Fitting a minibinder to a putative tRNA methyltransferase

A protein surface that mixes small nonpolar patches, exposed backbone and charges of both signs poses an awkward chemical problem. A partner must cover the nonpolar parts while compensating the polar groups for the water it displaces. The site considered here lay on a putative tRNA (cytidine(34)-2'-O)-methyltransferase, and the partner was a minibinder of 63 residues. All structures and outcomes were computed, and none was checked by experiment.

Target sequence: MNIVALHVVLYQPEIPANTGNIARTCAATNTTLHLIRPLGFSTDDKMLKRAGLDYWEFVNVVYHDSLEELFEAYKKGKFFFITKFGQQPHTSFDYTDLDEDYFFVFGRETSGLPKDLIQNNMDRCLRLPMTEHVRSLNLSNTAAILVYEALRQQNYRDLK

Starting binder sequence: MTERELNFRDLVMDSVDYYVNIAGEKLTLDEAVEEVQEQFKKFGVDFYVDDDGEFHFKFNFNQ

Co-folded model of the target and the binder:
Amino acid sequence: MNIVALHVVLYQPEIPANTGNIARTCAATNTTLHLIRPLGFSTDDKMLKRAGLDYWEFVNVVYHDSLEELFEAYKKGKFFFITKFGQQPHTSFDYTDLDEDYFFVFGRETSGLPKDLIQNNMDRCLRLPMTEHVRSLNLSNTAAILVYEALRQQNYRDLK
Amino acid sequence: MTERELNFRDLVMDSVDYYVNIAGEKLTLDEAVEEVQEQFKKFGVDFYVDDDGEFHFKFNFNQ
């Protein structure tokens, strides 16, 4: 059985520590990490260590020059966009089919996802429910919650 | 502090915490702050922390 059915997509990530924490989650769950260029940090071996990306060697990392390139490569993929503008909680969708590729797409830390992308895909935009006491959660926390909701629906596949 | 400044303080503190407590090659607090300053400058956020621990920001968006 193929256990590489979950994908995290970071659109032009700017803060290496967030990507490092997300890479750790991906390593722990056999999730593929997609990075959409440009990145706010270098990915050569020396700079990865400087940027604190310790789990990089354990993650399947795929680079793309645009979101459109990713969409073309995975035409049958199921894409979900995590944004404060989402009108549905992350639990609203079915992630149970192990023959499907599920993609959780996260925007830049400073400015989020492109406005046109959100407007054209509103039916697939998700938001984590939270109290009014916080403005948002850290990107890496949000990514971990999304990955583990999908895993919960899949009964954690072969994870212990 | 403004809403923007509070948001970036949260991002800075999360990044510093990563380098001090989580990364395999841990940095001292001063080293972590310096590293994060360099990283944030790349996307237009200059900051320093004064002797009292208060954050001071300058934003260089839309130059």
């Amino acid at each position: 059985m193929n256990i590489v059915a979950l994908h995290v997509v970071l659109y032009q990530p700017e803060i290496p520590a967030n990507t490092g924490n997300i890479a750790r989650t991906c390593a722990a769950t056999n999730t593929t990490l997609h990075l959409i260029r440009p990145l706010g940090f270098s990915t050569d071996d020396k700079m990865l260590k400087r940027a604190g990306l310790d789990y990089w060697e354990f993650v399947n990392v795929v680079y793309h020059d645009s979101l459109e390139e990713l969409f073309e490569a995975y035409k049958k993929g199921k894409f979900f966009f995590i944004t404060k503008f989402g009108q549905q909680p992350h639990t609203s969708f079915d992630y149970t089919d192990l023959d499907e590729d599920y993609f959780f797409v996260f925007g830049r830390e400073t400015s989020g996802l492109p406005k046109d992308l959100i407007q054209n895909n509103m039916d697939r935009c998700l938001r984590l429910p939270m109290t009014e006491h916080v403005r948002s959660l850290n990107l890496s926390n949000t990514a971990a919650i999304l990955v583990y909701e999908a895993l919960r629906q899949q009964n954690y596949r072969d994870l212990k | 502090m403004t809403e923007r400044e509070l948001n970036f303080r949260d991002l800075v503190m999360d990044s510093v915490d990563y380098y001090v407590n989580i990364a395999g090659e841990k940095l001292t607090l001063d080293e972590a702050v310096e590293e994060v300053q360099e990283q944030f400058k790349k996307f237009g956020v200059d900051f320093y922390v004064d002797d009292d621990g208060e954050f001071h920001f300058k934003f260089n968006f839309n130059q």

The binder met the target with two helices and the loop between them. Its first helix ran from target Arg135 past Asn138 to Ala51 and Gly52, its loop reached target Asp54, and its second helix lay against target Ile15 and Pro16. A script chose the substitutions, and each variant was built on and compared with the baseline, the best design up to that point.

The variant p.Glu25Gln/p.Glu35Ala ranked worse than the starting design. Binder Glu25, in the loop, had only grazed target Asp54, whereas Glu35, in the second helix, had formed a salt bridge with target Arg50. Alanine cannot make that ion pair, which offered a plausible explanation, but the substitutions were not separated and the variant could not be placed reliably on the target. Neither was kept.

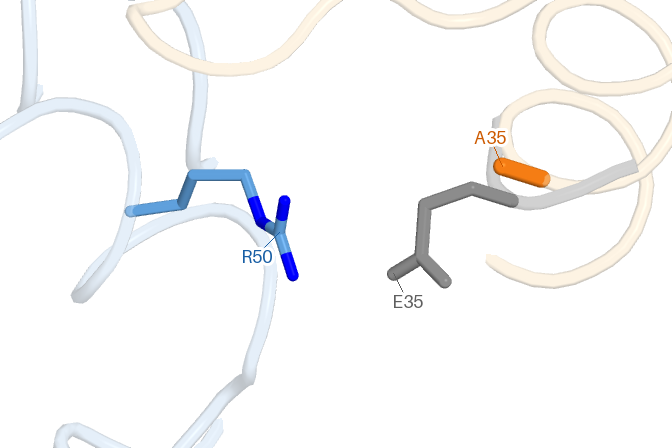
The p.Glu35Ala substitution beside target Arg50, with the old side chain in gray, the new one in orange and the target in blue. Throughout, dashed lines are the polar contacts of just the one model drawn; only those that persist from model to model count as bonds in the text.

With p.Phe40Leu, the design came out behind in the prediction. Binder Phe40, in the second helix, had rested against target Ile15, and with leucine no dependable binding geometry emerged. Leucine is also nonpolar, so the size or flat face of the ring may have mattered. The baseline stayed as it was.

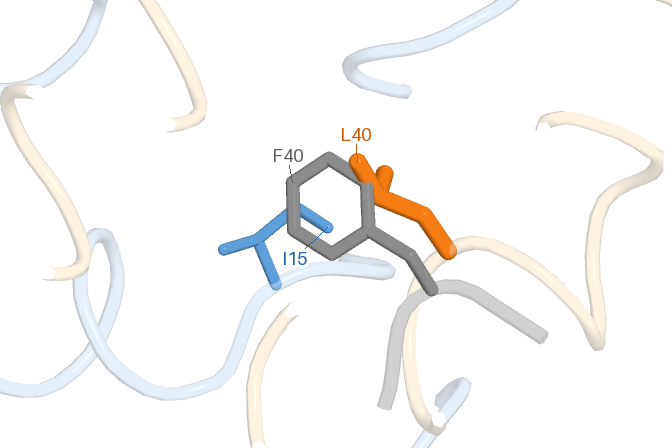
The p.Phe40Leu substitution beside target Ile15.

At the same position, p.Phe40Tyr ranked far better and became the baseline. Tyrosine kept an aromatic ring against target Ile15. Elsewhere, binder Lys42 gained a hydrogen bond to the backbone of target Gly40, and binder Leu11 lost its contact with target Ile15. The added hydroxyl had no evident target partner, so although a small shift in seating was possible, the contacts did not clearly explain so large a gain.

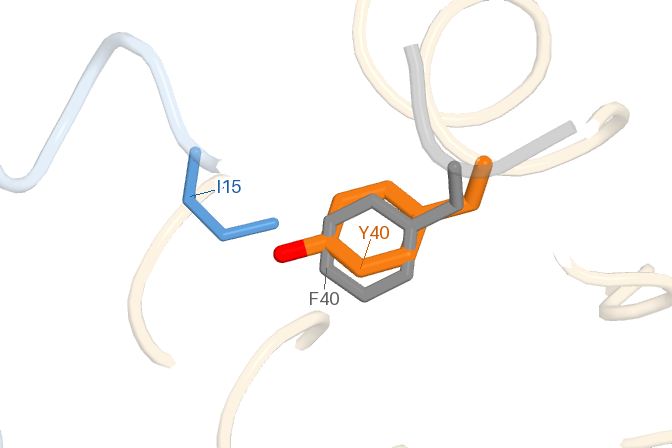
The p.Phe40Tyr substitution beside target Ile15.

The modelled interaction got weaker with p.Asn7Gln/p.Asp10Tyr, and the pair was dropped. Both original residues had engaged target Arg135 from the first helix, Asn7 by a hydrogen bond and Asp10 by a salt bridge. The longer Gln7 bonded instead to the backbone of target Glu109, Tyr10 found no lasting partner, and binder Leu6 no longer lay against the arginine. A guanidinium group pairs well with carboxylate and amide oxygens, and withdrawing them probably caused the decline.

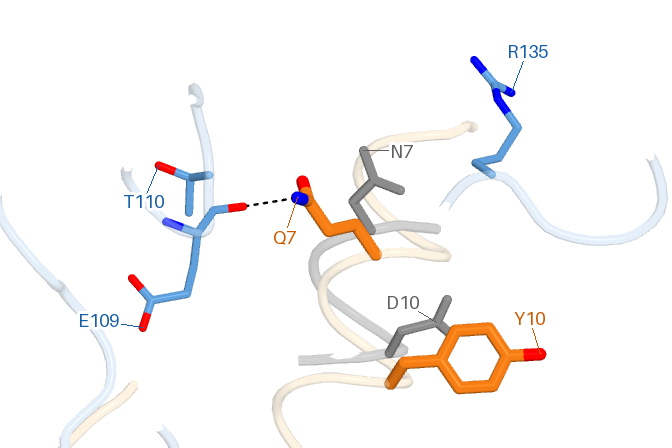
The p.Asn7Gln/p.Asp10Tyr substitutions with target Glu109, Thr110 and Arg135.

The variant p.Leu11Gln/p.Tyr40Glu came out far behind and was discarded. In the baseline, Leu11 of the first helix had leaned on target Glu109, and Tyr40 had covered target Ile15. The variant gave no trustworthy model of the complex. Putting a carboxylate against isoleucine would strip water from a charge without offering it a partner, although the polar replacement for leucine may also have contributed.

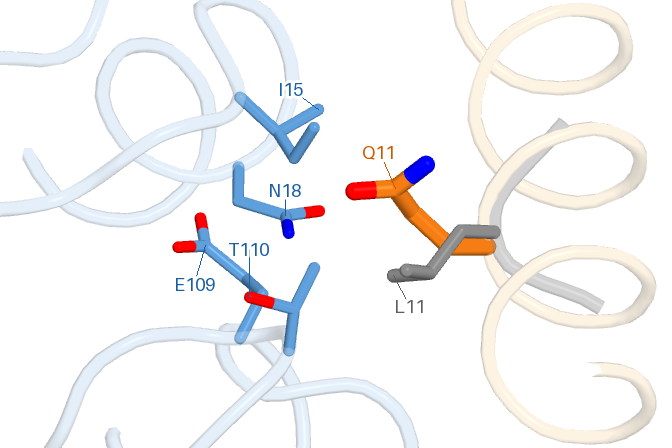
The p.Leu11Gln substitution with target Ile15, Asn18, Glu109 and Thr110.

Combining p.Asp10Glu/p.Tyr19Val gave a design that ranked far worse. Binder Glu10 preserved the salt bridge with target Arg135, while farther along the first helix the contact of Tyr19 with target Ala51 gave way to one between Val19 and target Met47. Binder Asn7 left target Arg135 for the Glu109 backbone, and binder Ala23 and Glu25 settled against target Arg50. These scattered changes suggested that the helix had shifted, through the longer acid, the loss of the ring or both. Neither substitution was retained.

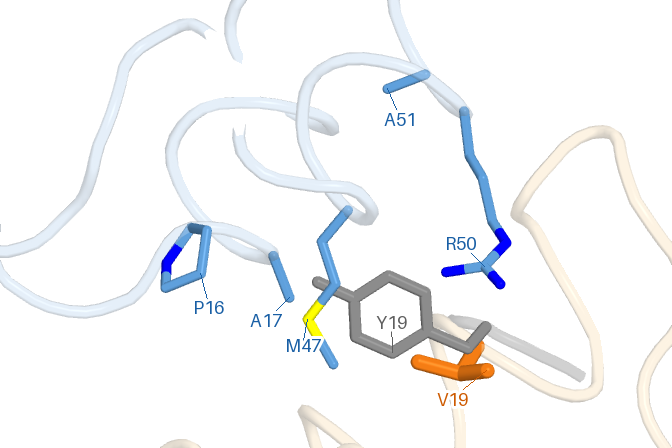
The p.Tyr19Val substitution with target Pro16, Ala17, Met47, Arg50 and Ala51.

The single substitution p.Gln39Glu made the modelled interaction much weaker, so glutamine stayed. This residue of the binder's second helix lay against target Pro16 both before and after, and the contacts therefore left the result unexplained. Because the two side chains have nearly the same shape, the likeliest cost was the new charge, partly shielded from water beside a proline that could not compensate it.

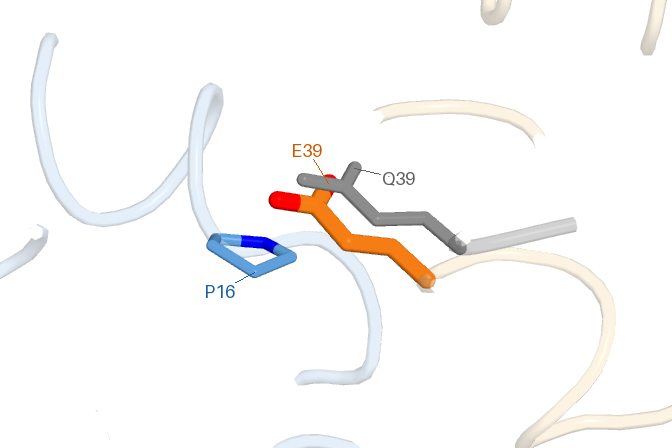
The p.Gln39Glu substitution beside target Pro16.

The prediction put p.Phe8Leu/p.Leu11Thr far behind the baseline, which was retained. From the first helix, binder Phe8 had rested on target Thr110 and binder Leu11 on target Glu109. Both replacements offered less nonpolar surface, and threonine also suits a helix less well than leucine does. Either effect could have mattered, but the variant's placement was too uncertain for its contacts to be read.

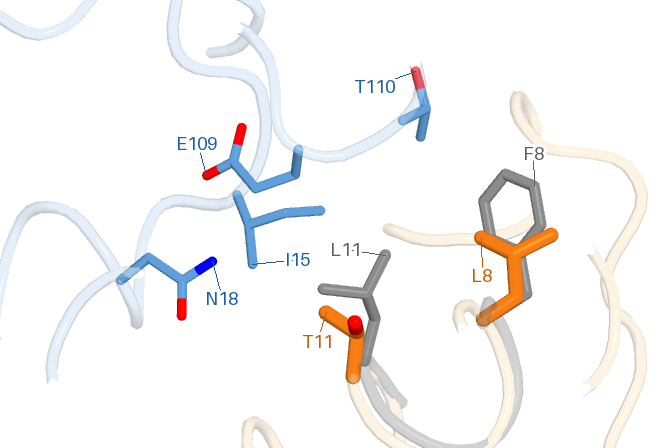
The p.Phe8Leu/p.Leu11Thr substitutions with target Ile15, Asn18, Glu109 and Thr110.

The variant p.Leu11Val/p.Asp14Glu ranked far worse and was set aside. Binder Leu11 had touched target Glu109, and Asp14, a helical turn away, had hydrogen-bonded to target Asn138. No convincing arrangement was found once the first side chain was shortened and the second lengthened. Every variant that replaced Leu11 had fared badly, which suggested a preference for leucine, though each had carried another substitution.

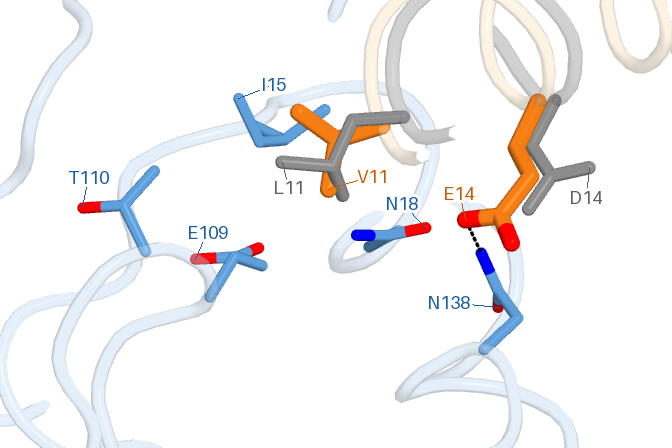
The p.Leu11Val/p.Asp14Glu substitutions with target Ile15, Asn18, Glu109, Thr110 and Asn138.

With p.Tyr18Ala, the modelled interaction got weaker. Binder Tyr18 had extended from the first helix across target Ala17, Gly20 and Asn21, and had hydrogen-bonded to the backbone of target Ala51 and Gly52. Alanine merely brushed target Ala17 and Asn21. Binder Asn7 also switched from target Arg135 to the Glu109 backbone, and binder Glu25 gained a salt bridge with target Arg50. The target's small residues apparently left a space that a ring filled better than a methyl group, and tyrosine was kept.

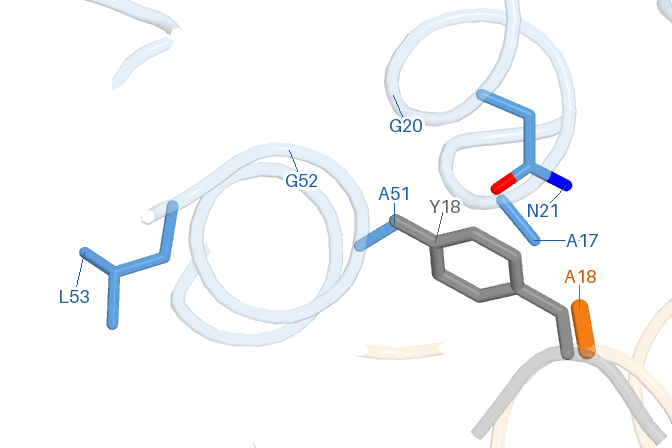
The p.Tyr18Ala substitution with target Ala17, Gly20, Asn21, Ala51 and Gly52.

The pair p.Glu3Asn/p.Asp10Tyr came out far behind in the prediction and was not adopted. Binder Glu3, early in the first helix, had lain against target Arg135, which Asn3 scarcely reached. Tyr10 again gave up the salt bridge without finding a stable contact, and binder Leu6 lost its packing and Asn7 its hydrogen bond with the same arginine. Both variants containing Tyr10 thus pointed to the value of an acid here, although neither isolated it.

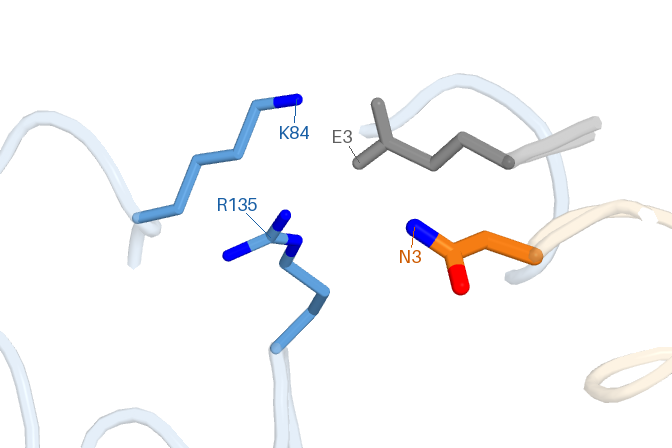
The p.Glu3Asn substitution with target Lys84 and Arg135.

In the loop, p.Gly24Asp/p.Glu25Phe made the modelled interaction stronger, and both substitutions entered the baseline. Binder Asp24 kept the backbone hydrogen bond that glycine had made to target Asp54, added a salt bridge with target Arg24, and both touched and hydrogen-bonded to target Tyr55. Binder residue 25 exchanged a backbone hydrogen bond to target Asp54 for packing against target Lys49, while binder Tyr19 gained a hydrogen bond to the backbone of target Ala51. The new contacts seemed to outweigh the cost of bringing Asp24 near the like charge of target Asp54, but the credit could not be divided between the substitutions.

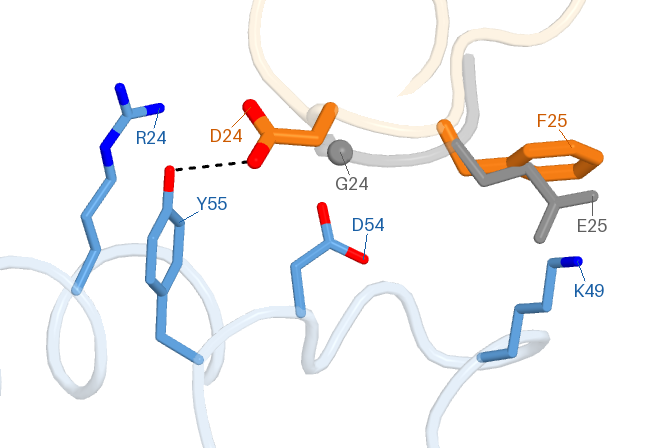
The p.Gly24Asp/p.Glu25Phe substitutions with target Arg24, Lys49, Asp54 and Tyr55.

Against this baseline, p.Tyr18His ranked worse and was dropped. Histidine touched target Ala17 and Ala51 and hydrogen-bonded to target Asn21 and the Ala51 backbone, but it lacked tyrosine's contacts with target Gly20 and Gly52. The hydrogen bonds from binder Tyr19 to target Ala51 and from the binder Asp24 backbone to target Asp54 also disappeared. A smaller polar ring apparently could not match tyrosine's reach.

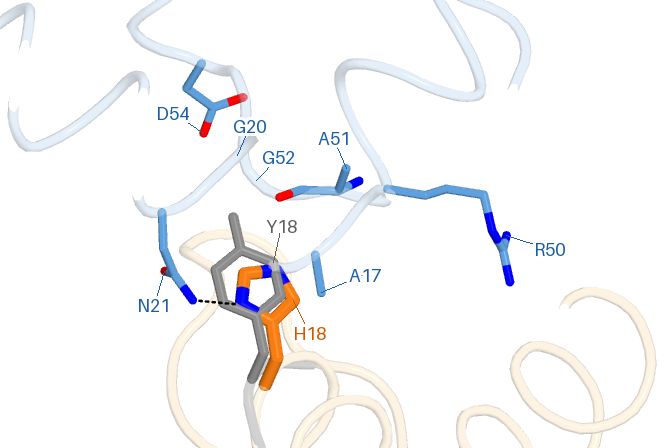
The p.Tyr18His substitution with target Ala17, Gly20, Asn21, Ala51, Gly52 and Asp54.

The variant p.Tyr40Phe/p.Lys58Asp came out ahead in the prediction and became the baseline. Binder residue 40 lay on target Ile15 with either ring, and residue 58, in the binder's second strand, made no persistent target contact as lysine or aspartate. The contacts did not account for the gain. Since tyrosine had earlier ranked far better than phenylalanine, the charge reversal may have helped indirectly, or the altered loop may have changed which ring was preferred.

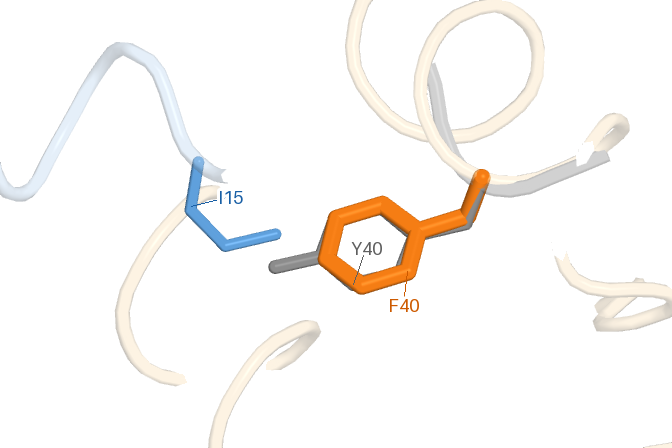
The p.Tyr40Phe substitution beside target Ile15.

With p.Tyr19Asn/p.Phe25Tyr, the modelled interaction got far weaker, and the baseline stood. Binder Tyr19 had contacted target Ala17 and Ala51 and bonded to the Ala51 backbone, whereas Asn19 only skimmed target Arg50. Binder Phe25 had rested on target Asp54 in this baseline, but Tyr25 moved to target Arg50, joined by binder Leu27, and binder Asp24 lost its backbone bond to target Asp54. As with valine, removal of the Tyr19 ring was a reasonable suspect, though it was never tested alone.

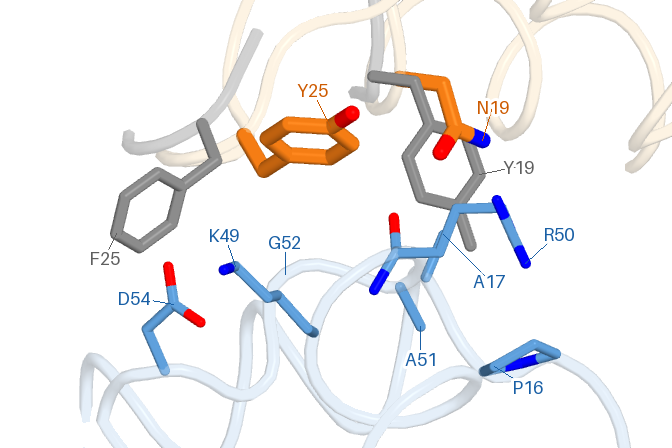
The p.Tyr19Asn/p.Phe25Tyr substitutions with target Ala17, Lys49, Arg50, Ala51 and Asp54.

The variant p.Tyr18Ile/p.Glu35Ser ranked worse and was not kept. Isoleucine still met target Ala17 and Asn21 but missed Gly20 and Gly52. Binder Glu35 had by now been only marginally in touch with target Arg50, and Ser35 lay against target Met47. Binder Tyr19 moved its hydrogen bond from the backbone of target Ala51 to that of Ala17 and also met Met47. Binder Asp14 gained packing against target Asn138, while binder Asp24 lost its backbone bond to target Asp54. The result fitted a need for tyrosine's length and hydroxyl, although serine may have shared the cost.

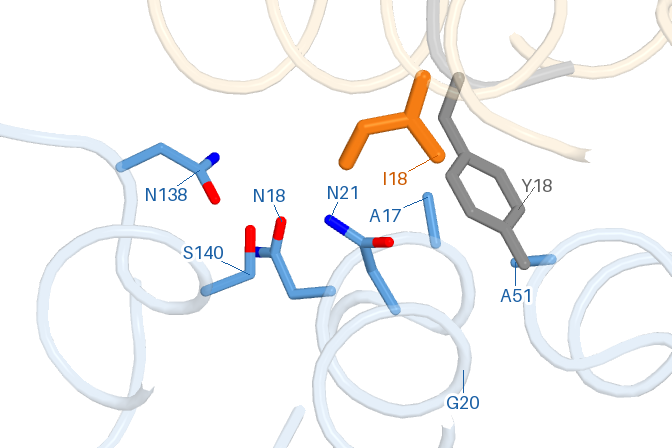
The p.Tyr18Ile substitution with target Ala17, Gly20, Asn21, Ala51 and Asn138.

The best design overall was therefore the one produced by p.Tyr40Phe/p.Lys58Asp. With position 40 restored, it differed from the start by p.Gly24Asp/p.Glu25Phe/p.Lys58Asp. It ranked far better than the starting design, and its interface was predicted with confidence.

Final binder sequence: MTERELNFRDLVMDSVDYYVNIADFKLTLDEAVEEVQEQFKKFGVDFYVDDDGEFHFDFNFNQ

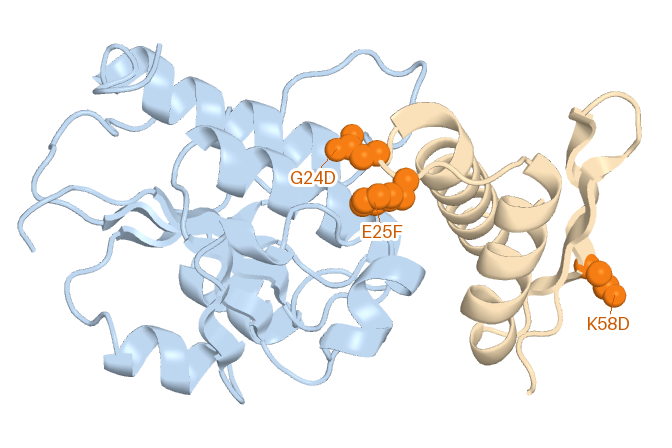
The whole final complex, with the target in pale blue, the binder in pale orange and the side chains that differ from the start as orange spheres.

Taken together, the predictions favored aromatic rings over the target's small nonpolar residues. The clearest case was binder Tyr18, which covered target Ala17, Gly20 and Asn21 and bonded to the Gly52 backbone. Binder position 40 did best with phenylalanine or tyrosine against target Ile15, and position 39 with neutral glutamine beside target Pro16. Paired substitutions gave less direct support to binder Tyr19 on target Ala51, binder Phe8 on target Thr110 and binder Leu11 on target Glu109. Binder Phe43 also covered target Glu14, Ile15 and Thr110, but was never varied.

Around this core, the predictions favored matched polar partners, again on the evidence of paired substitutions: binder Asn7 and Asp10 for target Arg135, binder Asp14 for target Asn138, and a loop bearing Asp24, alongside Phe25, for target Arg24 and Tyr55. They disfavored smaller side chains in place of the interface rings, a negative charge against target Pro16 or, less certainly, Ile15, and changes that drew the binder's first helix away from target Arg135.